# An antibody against a helical face of Cas2

A tyrosine stood at the heart of this site on Cas2, a CRISPR-associated endoribonuclease from Peptostreptococcaceae. It shared a helix with an arginine and several small or hydrophobic residues, while a neighbouring helix presented a row of positive charges.

Target sequence: MFVWVIYDIKLNKTRNRVIKQCKKYGLYRVQKSVFFGDIDLKALGSLKVLIRYIIDFKEDSVYVFPMTKKHLDEARFIGLSFDKSLVTGQTESIFF

Starting antibody Fv: VH: EVQLQQSGAELVRPGALVKLSCKASGFTISNDFIHWVKQRPEQGLELIGWIDVYDGYLIYDPKFQDKASITADTSSNTAYLQLSSLTSEDTAVYYCARSINPKSEYWGQGTTLTVSS VL: DIKMTQSPSSMSASLGESVTITCKASRDISDFLSWYQQKPWKSPKTLIYYADELADGVPSRFSGSGSGQDYSLTISSLESDDTATYYCLQSDDVLFTFGSGTKLELK

Structure prediction before any mutation:
């Protein structure tokens, strides 16, 4: 399933820990505070638990938005943006 | 004051079922994680599992998957650990622990379970 | 599952000495490592979070270090009150796993 992870995290150390977990679960950093990718339901559950364990509930916020493939195909990314094929499997998932 | 008060010691026969409790005061468990940890006599700490009480997400260590059932009752602000088909290997101290994040973790006092054959 | 190899399993040391306890993870855990102290008949108490961050109220003679797979807890200027078992815990995976523990005795 496709998901967006969007965050506003006050402390740099806390932010970096969330970033590490998002990357470990195969999400792509598509903007400074935005991750997006394809993740199975079990892995998403694990990621949400680890994010909740890391953040300060009084100071930080993290939004997790599911998106269907249909909605992704219809989505318009305006300006400098990531390549949808990185997450849809239209190309090999090779990242540098 | 934040506290986790665990139920009293249990002496049970093999094959029985027991339900241990962990009552929170000074905070509302619906915003928390509750961990259950086993410590056999003169042995180390083992995670049984944990519950994210906020959305009900449960995690069990595979070796406890058929042994343990973790639940929470937000109306009584209490978490529970149920252990089934008890054997002498279940004789241990059982801890509950609260965690919003590692810096605010709190432990209960432990419950001693003795399974007498 | 992430295995935590903790060493030594036990040690004795004198007042005022420094000791170091180590944990090795079976894979890189990206500093998601905590250190716990458990005194006889007591619940565990957190000393260190995220490899090197001291928990509130813990004396500065406790310190953590390491990265990747290899982590250490150092206790300087040992006091008699430091007689306890020490555990590491990884939190990089949702199946949190403890090290086997290090029993420290003061002479």
């Amino acid at each position: 399933m496709f998901v967006w992870v969007i965050y506003d995290i006050k402390l740099n150390k806390t932010r970096n820990r969330v970033i590490k977990q998002c990357k470990k679960y195969g999400l792509y950093r598509v903007q400074k505070s935005v991750f997006f990718g394809d993740i199975d339901l079990k892995a998403l559950g694990s990621l949400k638990v680890l994010i909740r364990y890391i953040i300060d509930f009084k100071e930080d916020s993290v939004y997790v938005f599911p998106m269907t493939k249909k909605h992704l195909d219809e989505a318009r990314f305006i300006g400098l943006s990531f390549d949808k094929s990185l997450v849809t499997g239209q190309t090999e998932s090779i990242f540098f | 004051e934040v506290q986790l008060q665990q139920s009293g010691a249990e002496l049970v026969r093999p094959g029985a079922l027991v339900k241990l409790s962990c009552k929170a005061s000074g905070f509302t468990i619906s915003n928390d994680f509750i961990h259950w940890v086993k410590q056999r006599p003169e042995q180390g700490l083992e995670l049984i599992g944990w519950i994210d009480v906020y959305d009900g997400y449960l995690i069990y260590d595979p070796k406890f998957q058929d042994k343990a059932s973790i639940t929470a009752d937000t109306s009584s602000n209490t978490a529970y650990l149920q252990l089934s088909s008890l054997t002498s290997e279940d004789t241990a101290v059982y801890y509950c622990a609260r965690s919003i994040n590692p810096k605010s973790e709190y432990w209960g006092q432990g419950t001693t379970l003795t399974v007498s054959s | 599952d992430i295995k935590m190899t903790q060493s030594p399993s036990s040690m004795s040391a004198s007042l005022g000495e420094s000791v170091t306890i180590t944990c090795k993870a079976s894979r890189d855990i990206s500093d998601f490592l905590s250190w716990y102290q458990q005194k006889p008949w007591k619940s565990p108490k957190t000393l260190i979070y995220y490899a090197d961050e001291l928990a509130d109220g813990v004396p500065s003679r406790f310190s953590g270090s390491g990265s990747g797979q290899d982590y250490s807890l150092t206790i300087s200027s040992l006091e008699s009150d430091d007689t306890a078992t020490y555990y590491c815990l990884q939190s990089d995976d949702v199946l949190f796993t403890f090290g086997s523990g290090t029993k420290l005795e003061l002479k």

All structures and binding outcomes described here were computed predictions, not measurements. Residues are numbered sequentially along each chain. Antibody residues are marked heavy or light, and unmarked ones belong to the target.

## Around the Ser46 to Tyr53 helix

The first design changed light valine 94 to arginine. The valine had rested against Ser46, Val49 and Leu50. Predicted binding was reduced. The arginine hydrogen-bonded to Ser46 but left Val49 and Leu50 and approached Lys42, probably trading hydrophobic contact for charge repulsion.

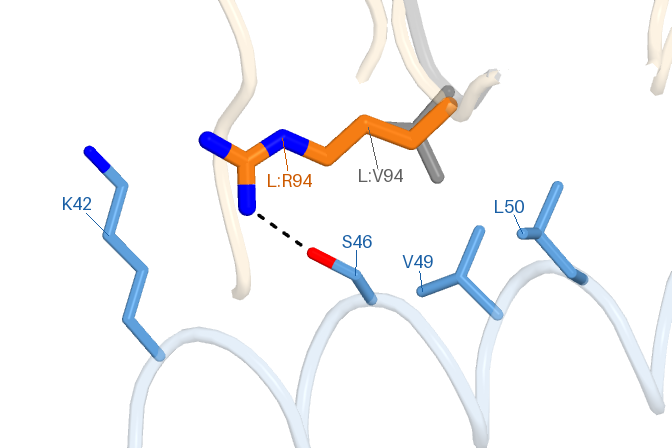
Light valine 94 (gray, old) to arginine (orange, new), with target Lys42, Ser46, Val49 and Leu50 (blue). In every panel, a dashed line is a polar contact in that particular model; the description keeps to bonds found in a majority of the models.

The next design combined heavy asparagine 31 to glutamine, light serine 30 to aspartate and light phenylalanine 96 to tryptophan. The asparagine had made a backbone hydrogen bond with Arg52, the serine had grazed Lys20, and the phenylalanine had lain against Tyr53. The modelled interface deteriorated relative to the start. The Arg52 and Tyr53 contacts survived and the aspartate formed a salt bridge with Lys20, so the contacts did not explain the decline.

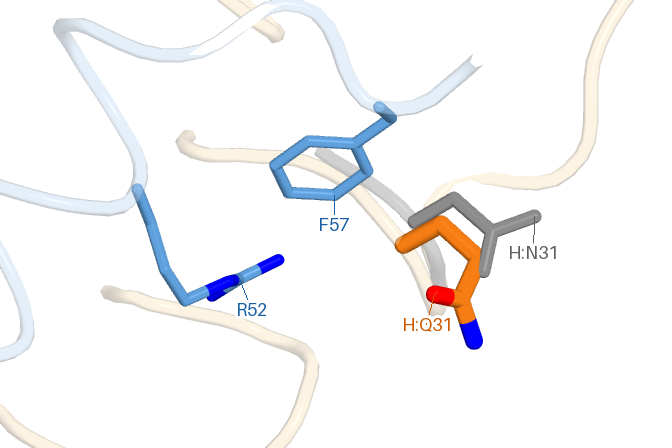
Heavy asparagine 31 to glutamine, with target Arg52 and Phe57.

Mutating heavy tyrosine 57 to phenylalanine removed the hydroxyl from a residue that had touched Gly45 and Val49 and hydrogen-bonded to Ser46. Predicted binding was improved, and this became the best design so far. The ring now lay against Lys42 and Gly45, while Lys48 gained contact with heavy Phe33 and a salt bridge with heavy Asp52. Losing the hydroxyl may have let the loop settle more favorably.

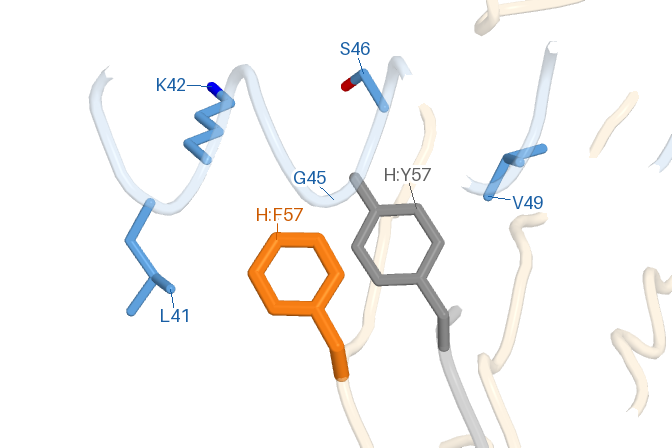
Heavy tyrosine 57 to phenylalanine, with target Lys42, Gly45, Ser46 and Val49.

On that background, light valine 94 to isoleucine added a carbon to the side chain facing Ser46, Val49 and Leu50. The mutation was predicted to be damaging. Isoleucine kept those neighbours, but heavy Phe33 and heavy Asp52 lost Lys48, suggesting that extra bulk here shifted the fit elsewhere.

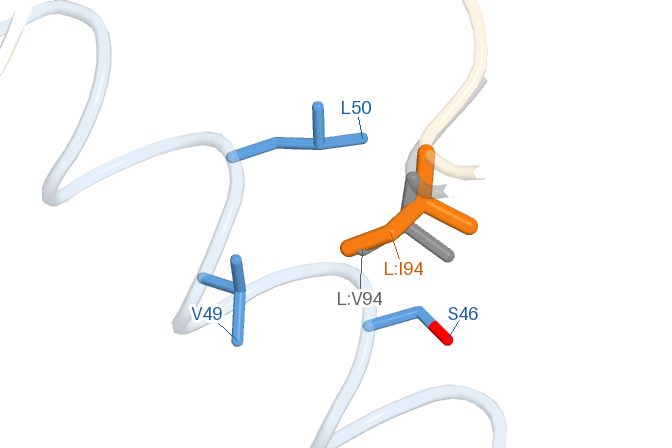
Light valine 94 to isoleucine, with target Ser46, Val49 and Leu50.

Light phenylalanine 96 to aspartate replaced a ring that touched Tyr53 with a short acid. Predicted binding was sharply reduced. The aspartate found no lasting partner, light Phe32 moved from Arg17 toward Leu50 and Tyr53, and light Val94 lost Val49. The ring had probably helped seat the light chain on Tyr53.

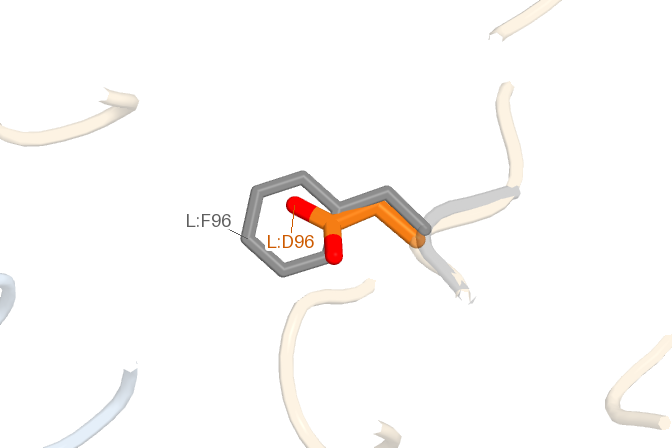
Light phenylalanine 96 to aspartate, with the old antibody laid onto the new pose and no target residue near enough to draw.

## Arg17 and the light chain

One design joined heavy aspartate 52 to glutamine, light tyrosine 50 to methionine and light phenylalanine 96 to leucine. The old residues had, respectively, paired with Lys48, leaned on Arg17 and touched Tyr53. The modelled interface deteriorated greatly. Methionine kept Arg17 and added a backbone hydrogen bond, but glutamine only brushed Arg52 and leucine made no stable contact. Losing the salt bridge and the Tyr53 packing could both have contributed.

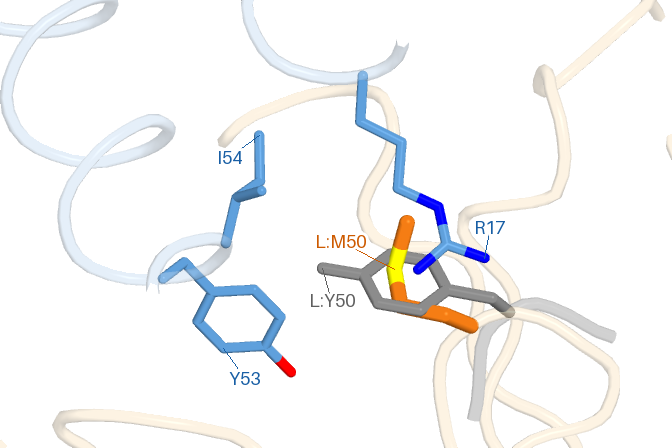
Light tyrosine 50 to methionine, with target Arg17, Tyr53 and Ile54.

Light tyrosine 50 to glutamine changed only the ring lying against Arg17. Predicted binding was reduced. The glutamine touched Arg17 and hydrogen-bonded to it, but light Glu53 lost its salt bridge to that arginine. A flexible amide was apparently a poor substitute for a broad aromatic face.

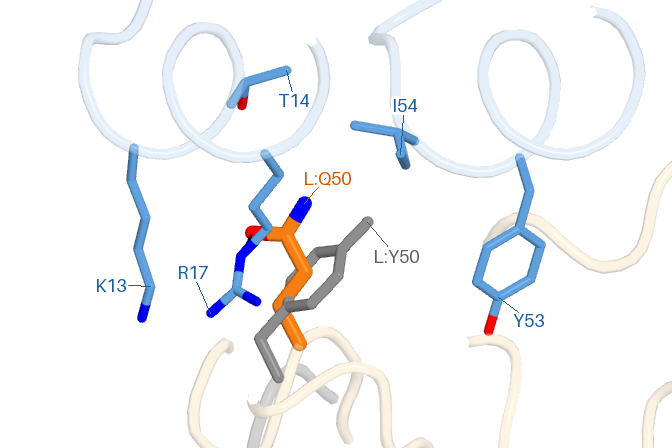
Light tyrosine 50 to glutamine, with target Lys13, Arg17, Tyr53 and Ile54.

## The heavy chain over Val49 and Arg52

Heavy isoleucine 59 to valine shortened a side chain that reached Ser46 and Val49. This was predicted to be damaging. Valine held neither contact, presumably for lack of reach, and nearby salt bridges rearranged, with heavy Asp52 switching from Lys48 to Arg52.

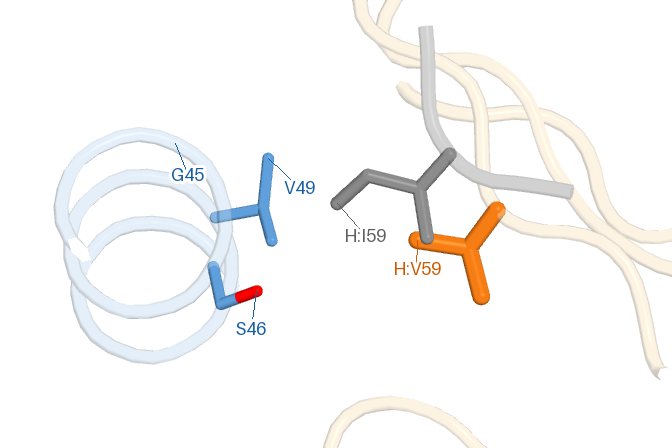
Heavy isoleucine 59 to valine, with target Gly45, Ser46 and Val49.

Heavy phenylalanine 33 to tryptophan, heavy isoleucine 59 to alanine and heavy proline 102 to aspartate came together. The phenylalanine had covered Lys48, Val49 and Arg52, the isoleucine had met Ser46 and Val49, and the proline had skimmed Tyr53. Predicted binding was greatly reduced. Tryptophan contacted Val49, Arg52 and Tyr53, and aspartate met Tyr53, but alanine fell short of the target and heavy Asp52 lost Lys48. Shortening heavy residue 59 may again have cost something, although its effect was not isolated.

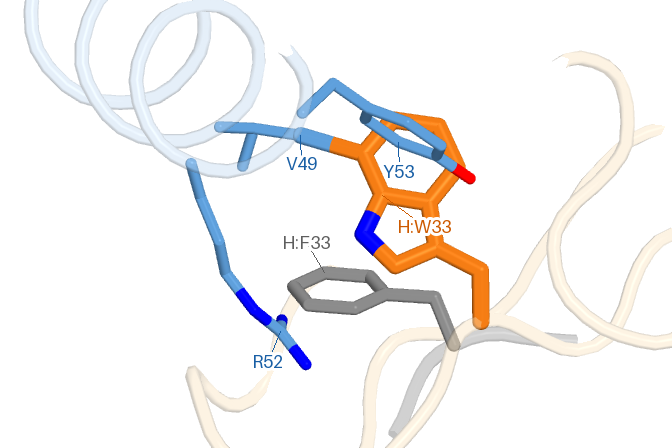
Heavy phenylalanine 33 to tryptophan, with target Val49, Arg52 and Tyr53 and the old antibody laid onto the new pose.

Another design combined heavy aspartate 55 to tyrosine, light serine 30 to glutamate and light serine 91 to threonine. The aspartate had formed a salt bridge with Lys48, light Ser30 had scarcely reached Lys20, and light Ser91 had touched Tyr53. The modelled interface improved, and all three mutations joined heavy Phe57 in the best design so far. The new tyrosine lay against Arg52, glutamate met Lys20 with a backbone hydrogen bond, and threonine retained Tyr53. Heavy Phe33 and heavy Asp52 left Lys48 for Tyr53 and Arg52, respectively. Closer engagement around Arg52, Tyr53 and Lys20 plausibly helped, but no single mutation could be credited.

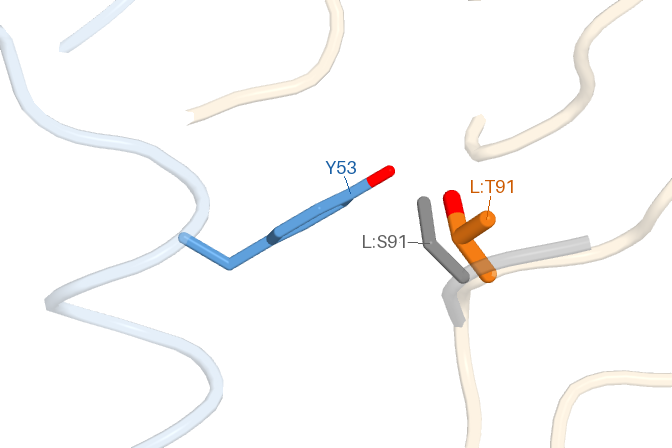
Light serine 91 to threonine, with target Tyr53.

## Light CDR3 between Leu50 and Lys24

Light valine 94 to leucine altered a residue that now touched Ser46 and Leu50. The mutation was predicted to be severely damaging. Leucine kept both and added Val49, so the contacts alone gave no explanation. Together with arginine and isoleucine, it suggested that this space accommodated larger side chains poorly.

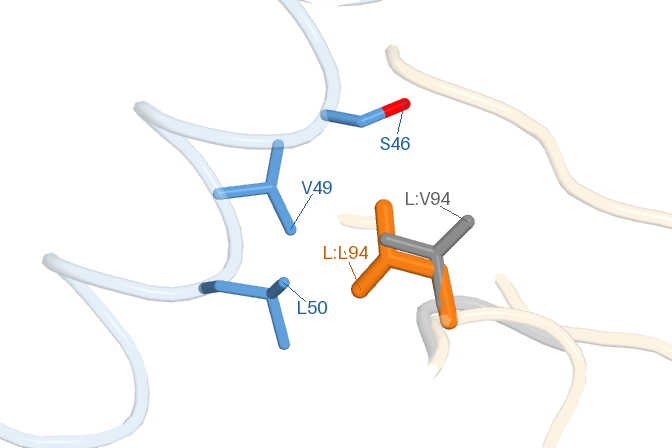
Light valine 94 to leucine, with target Ser46, Val49 and Leu50.

Light aspartate 92 to tyrosine replaced a residue that had a salt bridge with Lys24, a hydrogen bond to Gln21 and backbone hydrogen bonds with both. Predicted binding was improved, and the mutation was carried forward. Tyrosine gave up the side-chain bonds but kept the backbone ones and lay against Lys24, which was no longer close to light Arg27. Aromatic packing along the lysine and relief of that repulsion may have outweighed the salt bridge.

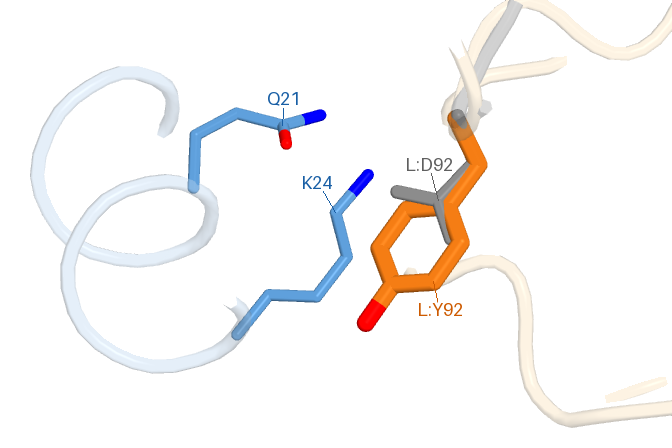
Light aspartate 92 to tyrosine, with target Gln21 and Lys24.

## The flanks of Arg52, Tyr53 and Arg17

The next design carried heavy tyrosine 54 to histidine, heavy asparagine 101 to arginine and light glutamate 53 to aspartate. The tyrosine had grazed Arg52, the asparagine had brushed Tyr53 and Ile55, and the glutamate had paired with Arg17. Predicted binding was essentially unchanged, and the mutations were not kept. Histidine settled against Arg52, arginine met Tyr53, and aspartate paired with both Lys13 and Arg17. These gains may have been offset as heavy Asn31 lost its bond to Arg52 and heavy Pro102 left Tyr53.

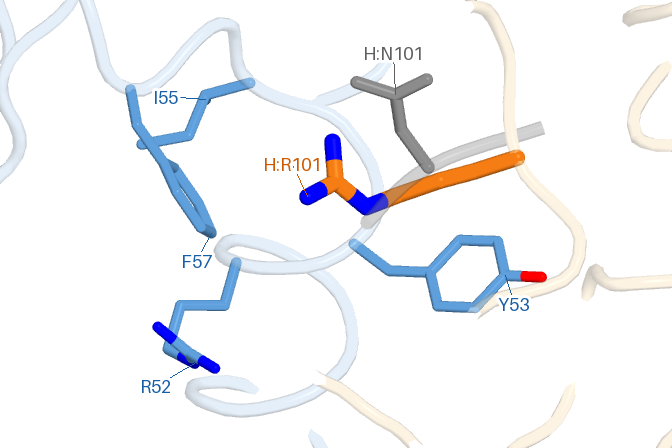
Heavy asparagine 101 to arginine, with target Arg52, Tyr53, Ile55 and Phe57.

Heavy proline 102 to valine changed a residue resting on Tyr53. It was predicted to be tolerated, without a clear gain, so proline stayed. Valine kept the contact and formed a backbone-to-backbone hydrogen bond with Tyr53, while heavy Asn101 bonded to the backbone of Ile55. The added bonds may have been balanced by the loss of proline's rigidity.

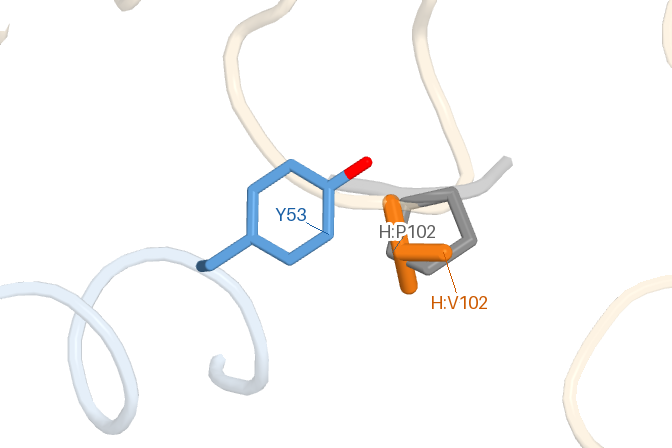
Heavy proline 102 to valine, with target Tyr53.

Light tyrosine 50 to asparagine put a small amide where the ring had met Arg17. The modelled interface deteriorated. Asparagine still touched Arg17 but, like glutamine, probably offered its flat, charged group a less suitable surface than a ring.

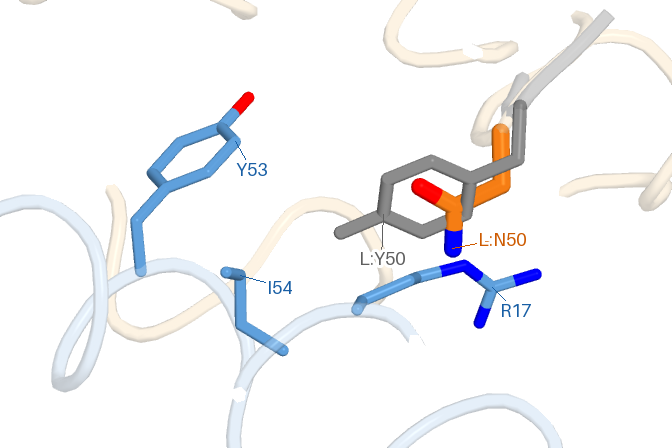
Light tyrosine 50 to asparagine, with target Arg17, Tyr53 and Ile54.

Heavy tyrosine 54 to phenylalanine removed a hydroxyl from a residue in glancing contact with Arg52. This left predicted binding about the same, and tyrosine was retained. Phenylalanine made equally little contact, consistent with a peripheral position.

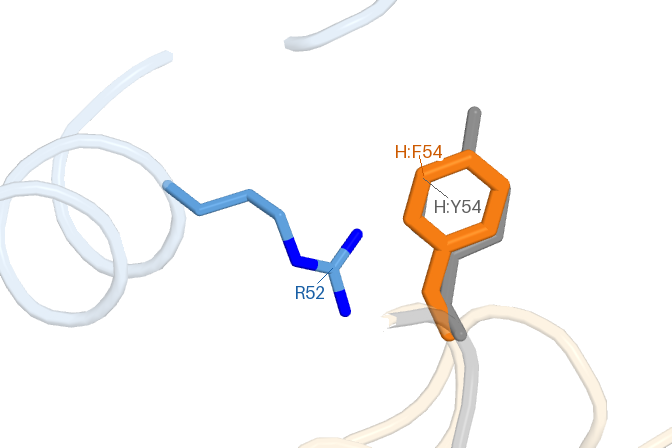
Heavy tyrosine 54 to phenylalanine, with target Arg52.

## Across both helices

A further design combined heavy aspartate 52 to isoleucine, light tyrosine 92 to aspartate and light valine 94 to leucine. The old residues had, respectively, paired with Arg52, engaged Gln21 and Lys24, and touched Ser46 and Leu50. Predicted binding was sharply reduced. Isoleucine only skimmed Val49 and Arg52, aspartate regained its side-chain bonds to Gln21 and Lys24 without the backbone ones, and leucine added Val49. Both light-chain residues had already fared worse in single comparisons, so the cost of losing heavy Asp52 remained uncertain.

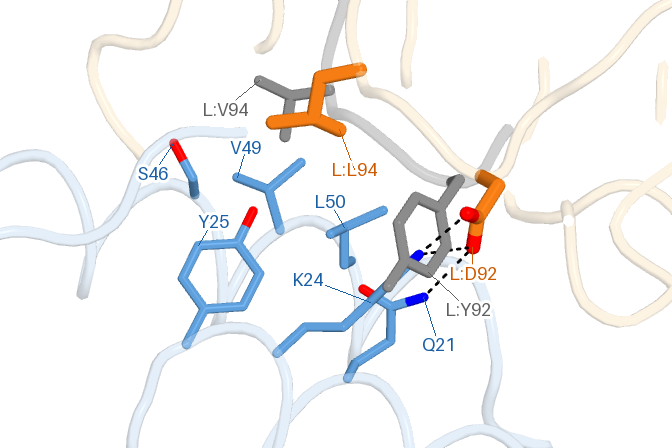
Light valine 94 to leucine and light tyrosine 92 to aspartate, with target Gln21, Lys24, Ser46, Val49 and Leu50.

## The whole interface

The best design overall carried heavy Tyr55 and Phe57 with light Glu30, Thr91 and Tyr92. Its predicted binding was greatly improved over the start, and its interface was modelled with confidence.

Final sequence: VH: EVQLQQSGAELVRPGALVKLSCKASGFTISNDFIHWVKQRPEQGLELIGWIDVYYGFLIYDPKFQDKASITADTSSNTAYLQLSSLTSEDTAVYYCARSINPKSEYWGQGTTLTVSS VL: DIKMTQSPSSMSASLGESVTITCKASRDIEDFLSWYQQKPWKSPKTLIYYADELADGVPSRFSGSGSGQDYSLTISSLESDDTATYYCLQTYDVLFTFGSGTKLELK

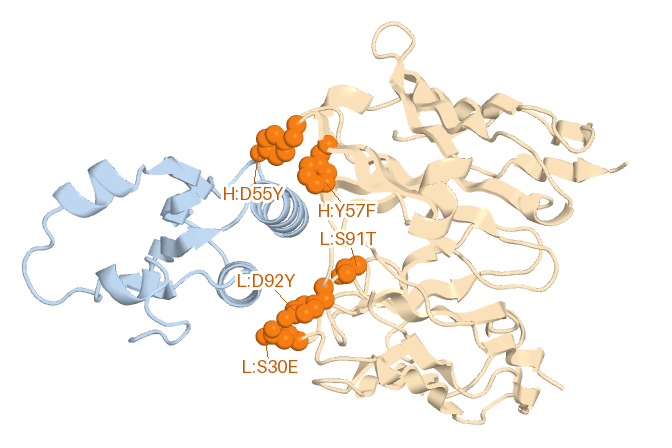
The final complex, with the target in pale blue, the antibody in pale orange and the mutated side chains as orange spheres.

The predictions favored surrounding Tyr53 with heavy Phe33, light Phe96, light Thr91 and either proline or valine at heavy 102. Along the same helix, they favored close size matching: valine at light 94, isoleucine at heavy 59 and phenylalanine at heavy 57. Against the target's positive side chains they favored aromatic rings, with light Tyr50 on Arg17 and light Tyr92 on Lys24. Heavy Tyr55 on Arg52 fitted that pattern, although it was tested only together with light Glu30 and light Thr91. Salt bridges from heavy Asp52 to Arg52 and light Glu53 to Arg17 accompanied these rings.

The predictions disfavored enlarging light 94, shortening heavy 59, putting an amide at light 50 and removing the ring at light 96. Extra hydrogen bonds or salt bridges did not reliably improve predicted binding, which appeared to depend more on well-fitted aromatic and hydrophobic side chains.